# Mutating a nanobody against an antirestriction protein

The target is an antirestriction protein from Gammaproteobacteria, possibly a single domain of it: MPFIRFYKMNPLLGMAVEEAFYEFSRTVSKYDGGAWEVVVDSDDVYAVYPVSLGSLEVGHDGNYVLPIEISSRAFGVYVSLAVYNKLCWLFHDQGNDALCEVFSSMYHSLRIWMIDTTELPPAEVEHILRMID

The starting nanobody, numbered sequentially rather than by an antibody scheme: QVQLVESGGGLVQAGGSLRLSCAASGLVSTIEVVGWFRQAPGKEREFVAAITKGGSIKYADSVKGRFTISRDNSKNTQYLQMNSLKPEDTAVYYCAAHDIYRRVDDIYGVYWGQGTQVTVSS

Co-folded model of the target and the binder:
Amino acid sequence: MPFIRFYKMNPLLGMAVEEAFYEFSRTVSKYDGGAWEVVVDSDDVYAVYPVSLGSLEVGHDGNYVLPIEISSRAFGVYVSLAVYNKLCWLFHDQGNDALCEVFSSMYHSLRIWMIDTTELPPAEVEHILRMID
Amino acid sequence: QVQLVESGGGLVQAGGSLRLSCAASGLVSTIEVVGWFRQAPGKEREFVAAITKGGSIKYADSVKGRFTISRDNSKNTQYLQMNSLKPEDTAVYYCAAHDIYRRVDDIYGVYWGQGTQVTVSS
Repeated sequence: MPFIRFYKMNPLLGMAVEEAFYEFSRTVSKYDGGAWEVVVDSDDVYAVYPVSLGSLEVGHDGNYVLPIEISSRAFGVYVSLAVYNKLCWLFHDQGNDALCEVFSSMYHSLRIWMIDTTELPPAEVEHILRMID
Repeated sequence: QVQLVESGGGLVQAGGSLRLSCAASGLVSTIEVVGWFRQAPGKEREFVAAITKGGSIKYADSVKGRFTISRDNSKNTQYLQMNSLKPEDTAVYYCAAHDIYRRVDDIYGVYWGQGTQVTVSS
């Protein structure tokens, strides 16, 4: 079940985090809904992706990364990293050290996994790294 | 700095209905999720229902099909319609709201109301 880790903390937080994934996806791509599944759920590593789509075009204007088409799994890893980073900063600014640490840990663990362990194509990993830079 | 005020609790016979209301005031513009939890004597607080600003809804399995949550964003008010009430529904019902963008002392960023008693007699 996607997003389950956030729902276990608190159902209202879980619903807000899930909505943050959808909102970010709609902001950075032509994502238009559909089911999500887990990319990876191991120890500290957790990422989800939109399962009904084969690929999505995504870039980052602020980092001068032109859009290219990447697999939906790569897209999900990117969105997961971006959302964890955003929430880490939001909770840091609120002074909520507990939630800041949760999302910081999830961000860094997923980033390490993507670099060291993932089976995503290297070109897609490089594109994600440029977008999160 | 959000205040949540519950109303509509009371005593009702099994099989009856109640409608709870929760009005939010203060810095309410960024509240994303509103909902209800309940706590029976000697038990931990448990989730009942929640609704997002966009209208997505989640219910606990124990109330699905009997309870209906709704939200009037123009009044910053949410409602819980409770039908086919059972003695097991007896609890203090707490209104809750989550604002991902605002400081809250709660570890999960949740504002809590003071609670309203619901008692279902057999």

All structures and outcomes here are computed predictions, not measurements, and real binding may differ.

## Trial 1: Position 52

With aspartate in place of Thr52, the variant's engagement with the target likely fades sharply. In the template, which is the best design so far and for now the starting one, this CDR2 threonine rests against the target's Met15. The variant cannot be placed reliably, so there are no new contacts to inspect. The target's Glu19 lies nearby, however, and a carboxylate may be both repelled by it and poorly suited to the nonpolar methionine. Thr52 stays.

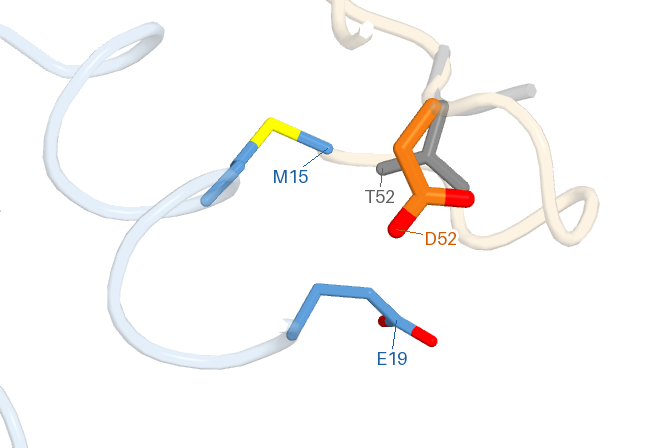
Aspartate in place of Thr52, laid onto the template's pose near Met15 and Glu19, with the old side chain gray, the new one orange and target residues blue. In every panel, a dashed line is a polar contact in that particular model; the text goes by what most predictions agree on, which may be fewer bonds.

## Trial 2: Position 109

With isoleucine in place of Gly109, the predicted affinity of the binder for the target falls steeply. This CDR3 glycine has no consistent contact with the target, and the variant has no dependable binding pose, so contacts do not explain the loss. A bulky, branched, nonpolar side chain may disturb the loop's shape. The mutation is dropped.

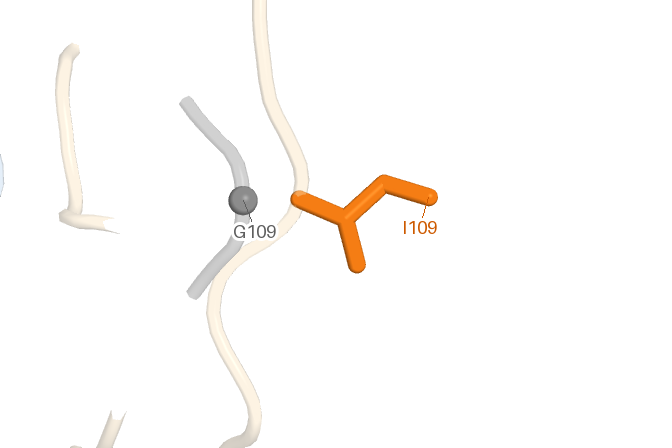
Isoleucine in place of Gly109, laid onto the template's pose, with no target residue close enough to draw.

## Trial 3: Positions 35, 57, 100 and 102

The binder is altered by asparagine in place of Gly35, glutamine in place of Ile57, leucine in place of Ile100 and glycine in place of Arg102. Its predicted grip on the target is thereby greatly loosened.

In the template, Gly35 in CDR1, Ile57 in CDR2 and Arg102 in CDR3 only graze the target's Leu12, Met15 and Gln94, respectively. Ile100, also in CDR3, does more, lying against the target's Leu87 and forming a backbone hydrogen bond to Gln94. The variant settles into no clear pose, and the blame cannot be assigned to any one mutation. None is kept.

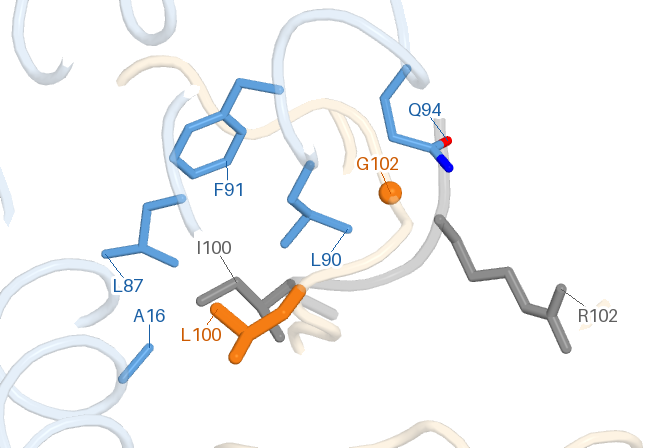
Leucine in place of Ile100 and glycine in place of Arg102, with the target's Ala16, Leu87, Leu90, Phe91 and Gln94.

## Trial 4: Position 99

With phenylalanine in place of Asp99, the variant's engagement with the target likely fades. This CDR3 aspartate makes no lasting target contact, yet without it the complex becomes uncertain. The contacts offer no reason, though Asp99 may help hold the loop in a shape that presents its neighbours to the target. The template keeps it.

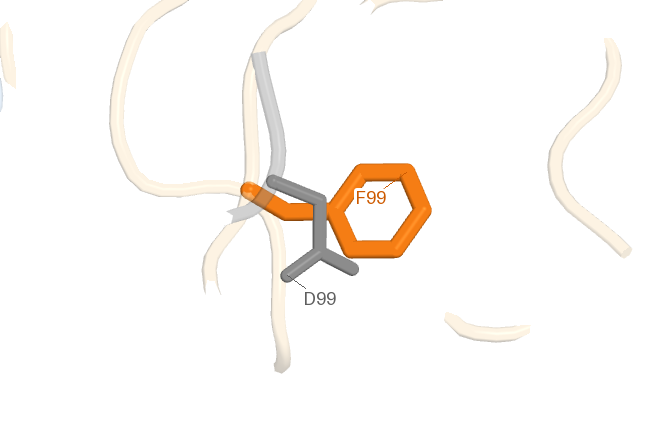
Phenylalanine in place of Asp99, with no target residue near enough to be shown.

## Trial 5: Position 52

With serine in place of Thr52, the binder's predicted affinity stays about where it was. Serine keeps the hydroxyl but lacks the methyl group, and firm contact with the target's Met15 gives way to a light touch on Met15 and Glu19. Since this costs little, the aspartate in trial 1 probably suffered from its charge more than from lost packing. The template is unchanged.

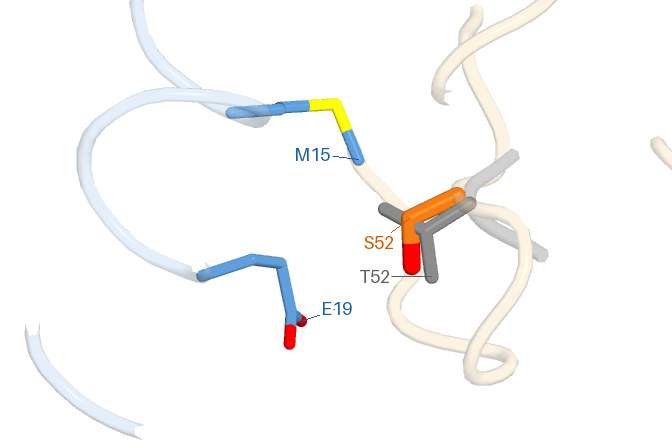
Serine in place of Thr52, beside the target's Met15 and Glu19.

## Trial 6: Position 100

The binder is altered by methionine in place of Ile100. Its modelled grip on the target is thereby tightened.

Isoleucine lies against the target's Leu87. Methionine keeps that contact and the backbone hydrogen bond to Gln94, and also reaches Ala16, Val17 and Leu90. Its long, flexible side chain seems to fill a hydrophobic pocket between target helices better than the branched isoleucine does. The binder's Arg103 stops packing against Gln94, evidently an affordable loss. This variant becomes the template.

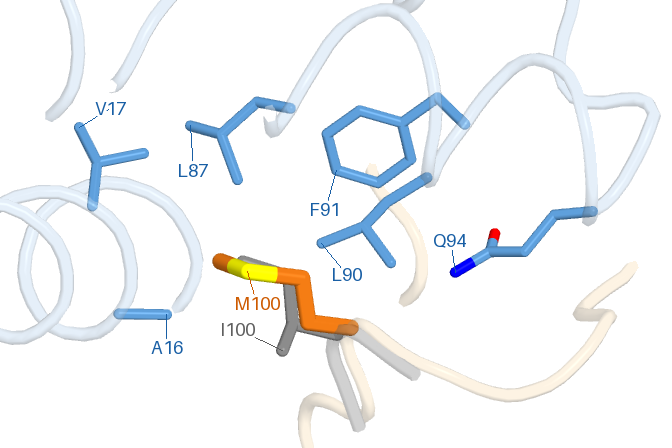
Methionine in place of Ile100, among the target's Ala16, Val17, Leu87, Leu90, Phe91 and Gln94.

## Trial 7: Position 109

With aspartate in place of Gly109, the variant's engagement with the target likely remains steady. Where glycine had no partner, aspartate hydrogen-bonds to the target's Gln94 and Asn96. The binder's Arg103 now bonds to Gln94 through its own backbone instead of the target's, and it leans on Asn96. The binder's Tyr108 also gains a hydrogen bond to the backbone of the target's Met9.

Extra hydrogen bonds need not bring a net gain, since polar groups must give up water to form them. Still, this position appears to accept a polar side chain more readily than the isoleucine of trial 2. The template retains glycine.

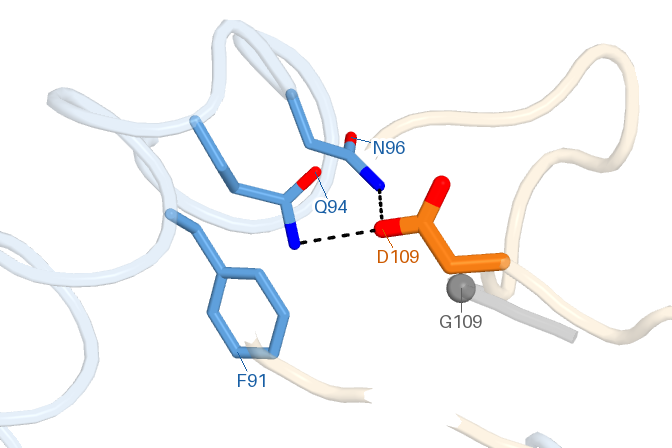
Aspartate in place of Gly109, near the target's Phe91, Gln94 and Asn96.

## Trial 8: Position 100

With alanine in place of Met100, predicted affinity falls. The contacts with the target's Ala16, Val17, Leu87 and Leu90 disappear, as does the backbone hydrogen bond to Gln94, and alanine meets only Phe91. A lone methyl group presumably leaves the pocket underfilled, which supports the idea that reach matters here. Met100 stays.

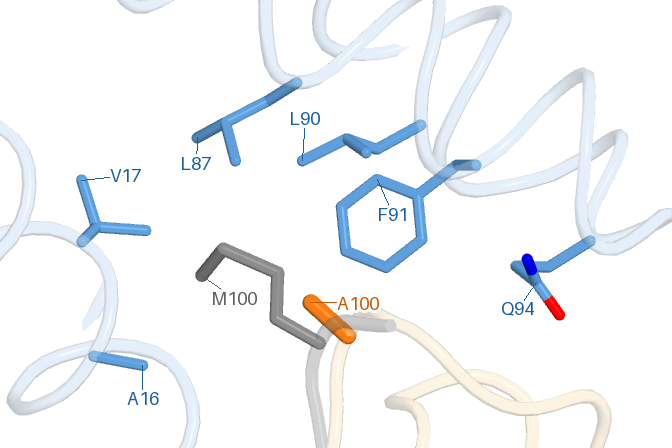
Alanine in place of Met100, with the target's Ala16, Val17, Leu87, Leu90, Phe91 and Gln94.

## Trial 9: Position 52

The binder is altered by isoleucine in place of Thr52. Its predicted grip is kept much as it was. Isoleucine preserves the contact with the target's Met15 and extends to Glu19, without evident benefit. Threonine, serine and isoleucine differ in size and polarity but are all uncharged, which again suggests that negative charge is what this position rejects. Threonine remains in the template.

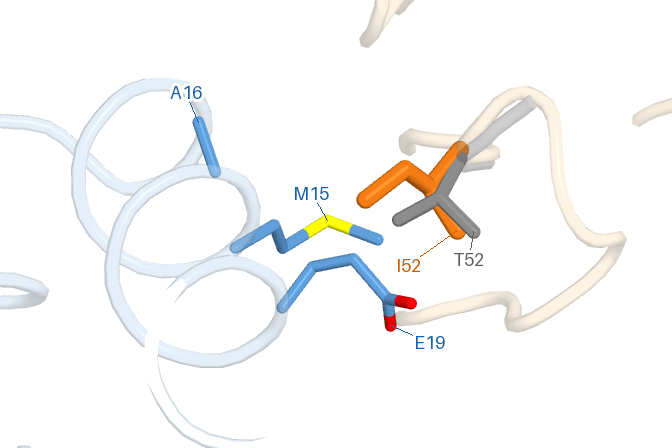
Isoleucine in place of Thr52, near the target's Met15, Ala16 and Glu19.

## Trial 10: Position 101

With isoleucine in place of Tyr101, the variant's engagement with the target likely weakens. The CDR3 tyrosine lies against the target's Leu90, whereas isoleucine loses that contact and merely brushes Gln94. Being hydrophobic is apparently not enough. The shorter side chain may lack the reach, or its branching close to the backbone may suit the loop poorly. The mutation is discarded.

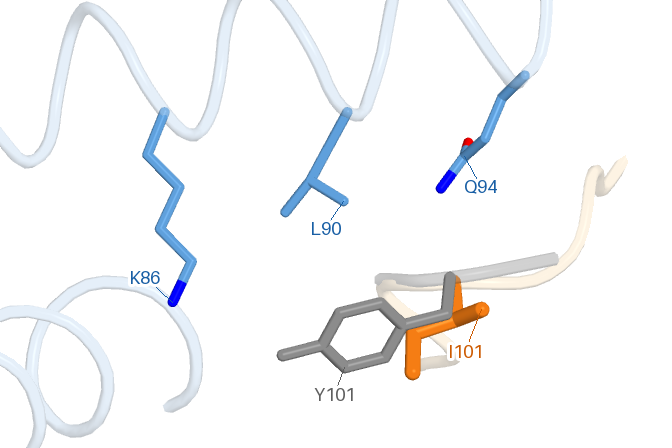
Isoleucine in place of Tyr101, with the target's Lys86, Leu90 and Gln94.

## Trial 11: Position 98

With leucine in place of His98, the binder's predicted affinity rises. This CDR3 histidine sits against the target's Leu12, Leu13 and Ala16, a nonpolar surface that offers little to a polar ring. Leucine contacts only Leu12, but other parts of the loop shift. The binder's Tyr108 hydrogen-bonds to the backbone of the target's Met9 and meets Leu99, and the binder's Val110 closes onto Leu12. Meanwhile, Met100 loses the target's Leu87, and Arg103 loses its bond to the Gln94 backbone.

The gain plausibly comes from a better chemical match and a reseated loop, even though the mutated residue itself touches less. The variant, carrying Leu98 and Met100, becomes the template.

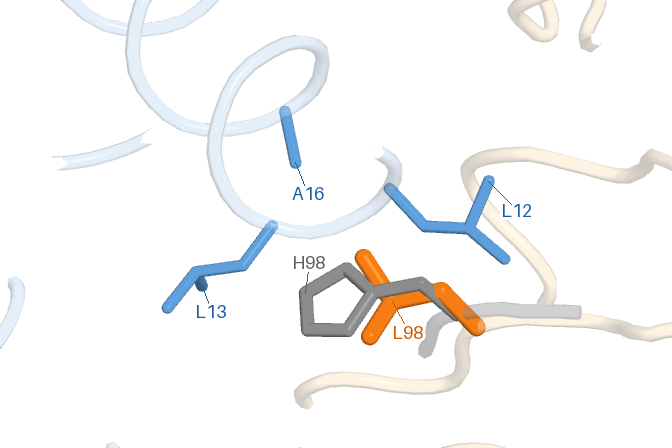
Leucine in place of His98, by the target's Leu12, Leu13 and Ala16.

## Trial 12: Position 98

The binder is altered by isoleucine in place of Leu98. Its expected grip is thereby loosened. Isoleucine adds the target's Leu13 to the Leu12 contact, and the framework residue Phe47 also gains Leu12. However, the contacts that arrived with leucine vanish: Tyr108 loses its Met9 hydrogen bond and its hold on Leu99, and Val110 leaves Leu12.

Leucine and isoleucine are isomers, so shape is the likely cause, with branching nearer the backbone changing how the rest of CDR3 sits. Leu98 stays.

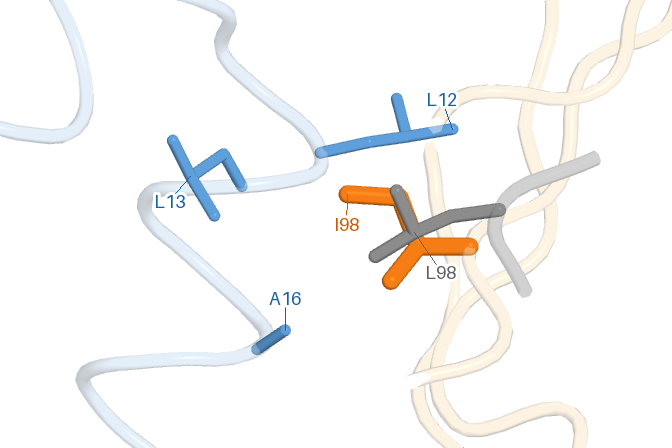
Isoleucine in place of Leu98, by the target's Leu12, Leu13 and Ala16.

## Trial 13: Positions 33, 56, 101 and 110

With histidine in place of Val33, lysine in place of Ser56, isoleucine in place of Tyr101 and leucine in place of Val110, engagement with the target likely fades drastically.

All four replaced residues touch the target in the template. Val33 in CDR1 nestles against Leu12, Met15 and Ala16, and Ser56 in CDR2 hydrogen-bonds to Glu19. In CDR3, Tyr101 meets Leu90 and Val110 meets Leu12. No trustworthy complex emerges for the variant. Isoleucine at 101 was already unfavourable alone, and larger side chains at 33 and 110 may crowd Leu12, but their shares cannot be separated. All four mutations are dropped.

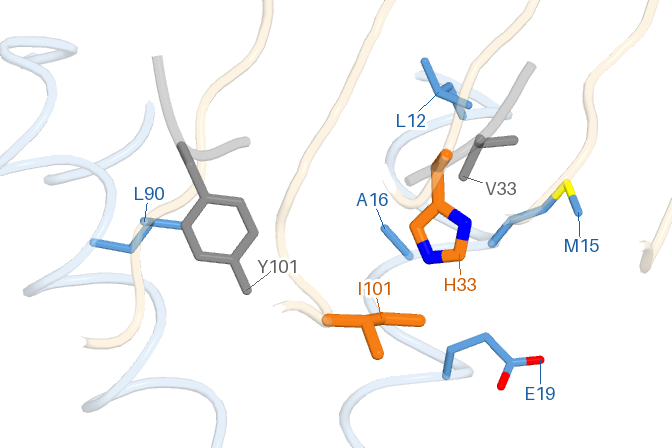
Histidine in place of Val33 and isoleucine in place of Tyr101, with the target's Leu12, Met15, Ala16, Glu19 and Leu90.

## Trial 14: Position 108

With threonine in place of Tyr108, predicted affinity falls. This CDR3 tyrosine lies against the target's Met9, Asn10 and Leu99 while hydrogen-bonding to the Met9 backbone. Threonine manages only a faint contact with Asn10. It too has a hydroxyl, but it seems too short to reach the same partner and has no ring to cover the surrounding surface. Tyr108 is retained.

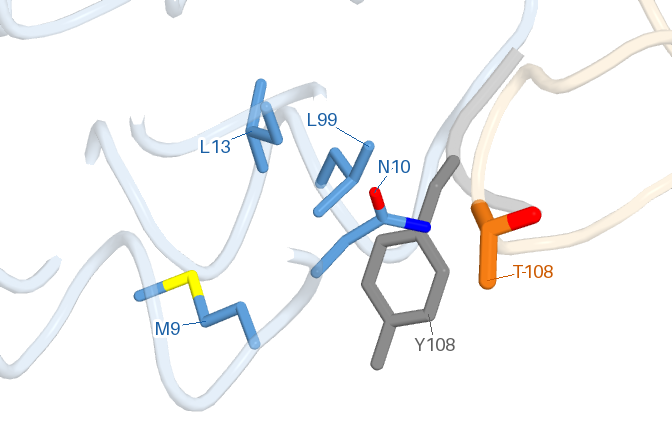
Threonine in place of Tyr108, with the target's Met9, Asn10, Leu13 and Leu99.

## Trial 15: Positions 58, 101, 107 and 109

The binder is altered by asparagine in place of Lys58, arginine in place of Tyr101, proline in place of Ile107 and asparagine in place of Gly109. Its predicted grip on the target is thereby tightened.

In CDR2, Asn58 keeps lysine's contact with the target's Met15 but not with Tyr7. In CDR3, Arg101 only skims Leu90 and Gln94, so tyrosine's firm contact with Leu90 is dispensable in this combination. Pro107 gives up the target's Ala98 but preserves a backbone hydrogen bond to Asn96, and its ring may stiffen the loop. Asn109, unlike glycine, hydrogen-bonds to Gln94 and Asn96. Elsewhere, the binder's Leu98 gains the target's Leu13, and Arg103 comes to rest on Asn96.

It is tempting to credit Asn109, but aspartate bonded to the same partners in trial 7 without improvement, and none of these mutations is tested alone. All four pass into the template together.

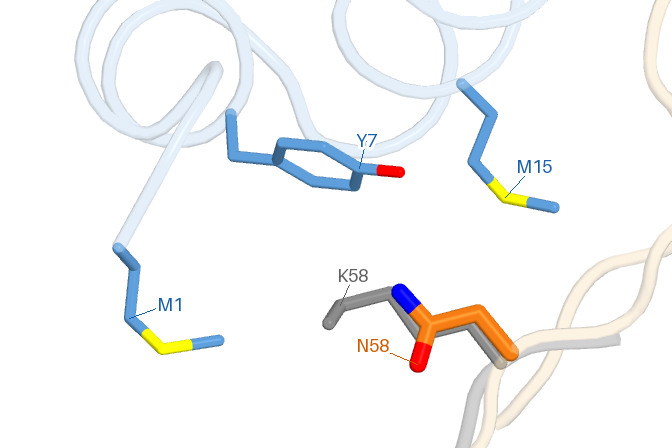
Asparagine in place of Lys58, near the target's Met1, Tyr7 and Met15.

## What the target wants from a binder

The best design overall comes from trial 15 and carries Asn58, Leu98, Met100, Arg101, Pro107 and Asn109. Its interface is modelled with confidence, and it is predicted to bind far better than the starting nanobody.

Its sequence is: QVQLVESGGGLVQAGGSLRLSCAASGLVSTIEVVGWFRQAPGKEREFVAAITKGGSINYADSVKGRFTISRDNSKNTQYLQMNSLKPEDTAVYYCAALDMRRRVDDPYNVYWGQGTQVTVSS

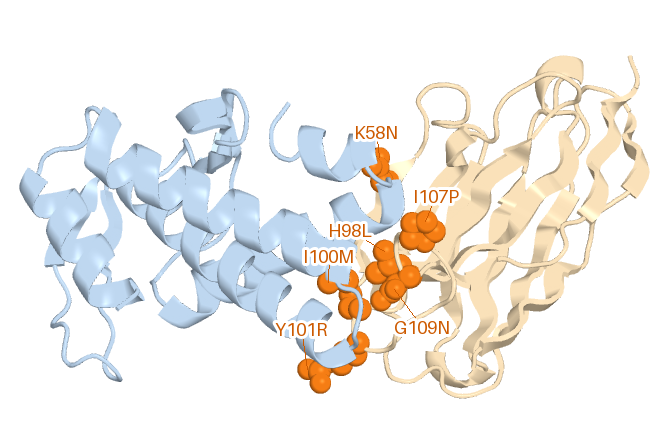
The final complex, with the target pale blue, the binder pale orange and the side chains that differ from the start as orange spheres.

The predictions favor nonpolar coverage of the target's helical surface from Pro11 to Ala16. The binder's Val33, Phe37, Leu98 and Val110 gather around Leu12, Phe37 and Phe47 meet Pro11, and Ala50, Thr52 and Asn58 join Val33 at Met15.

Single mutations give the clearest guidance. Position 98 does best with leucine, ahead of both histidine and isoleucine. Position 100 favors a long, flexible, hydrophobic side chain, and in the final design its methionine meets the target's Ala16, Leu90 and Phe91. Position 108 favors tyrosine, whose ring and hydrogen bond engage the region around Met9.

Polar partners suit the edges. The binder's Ser56 bonds to Glu19, the backbones of Met100 and Pro107 bond to Gln94 and Asn96 respectively, and Asn109 bonds to both, though the separate worth of these bonds is unresolved. Position 52 accepts each uncharged residue tried.

The predictions disfavor negative charge at 52, phenylalanine in place of Asp99, small side chains at 100 or 108, and isoleucine at 98, 101 or 109. Above all, they favor side chains that match the local chemistry and let the whole of CDR3 sit well, which adding contacts alone does not guarantee.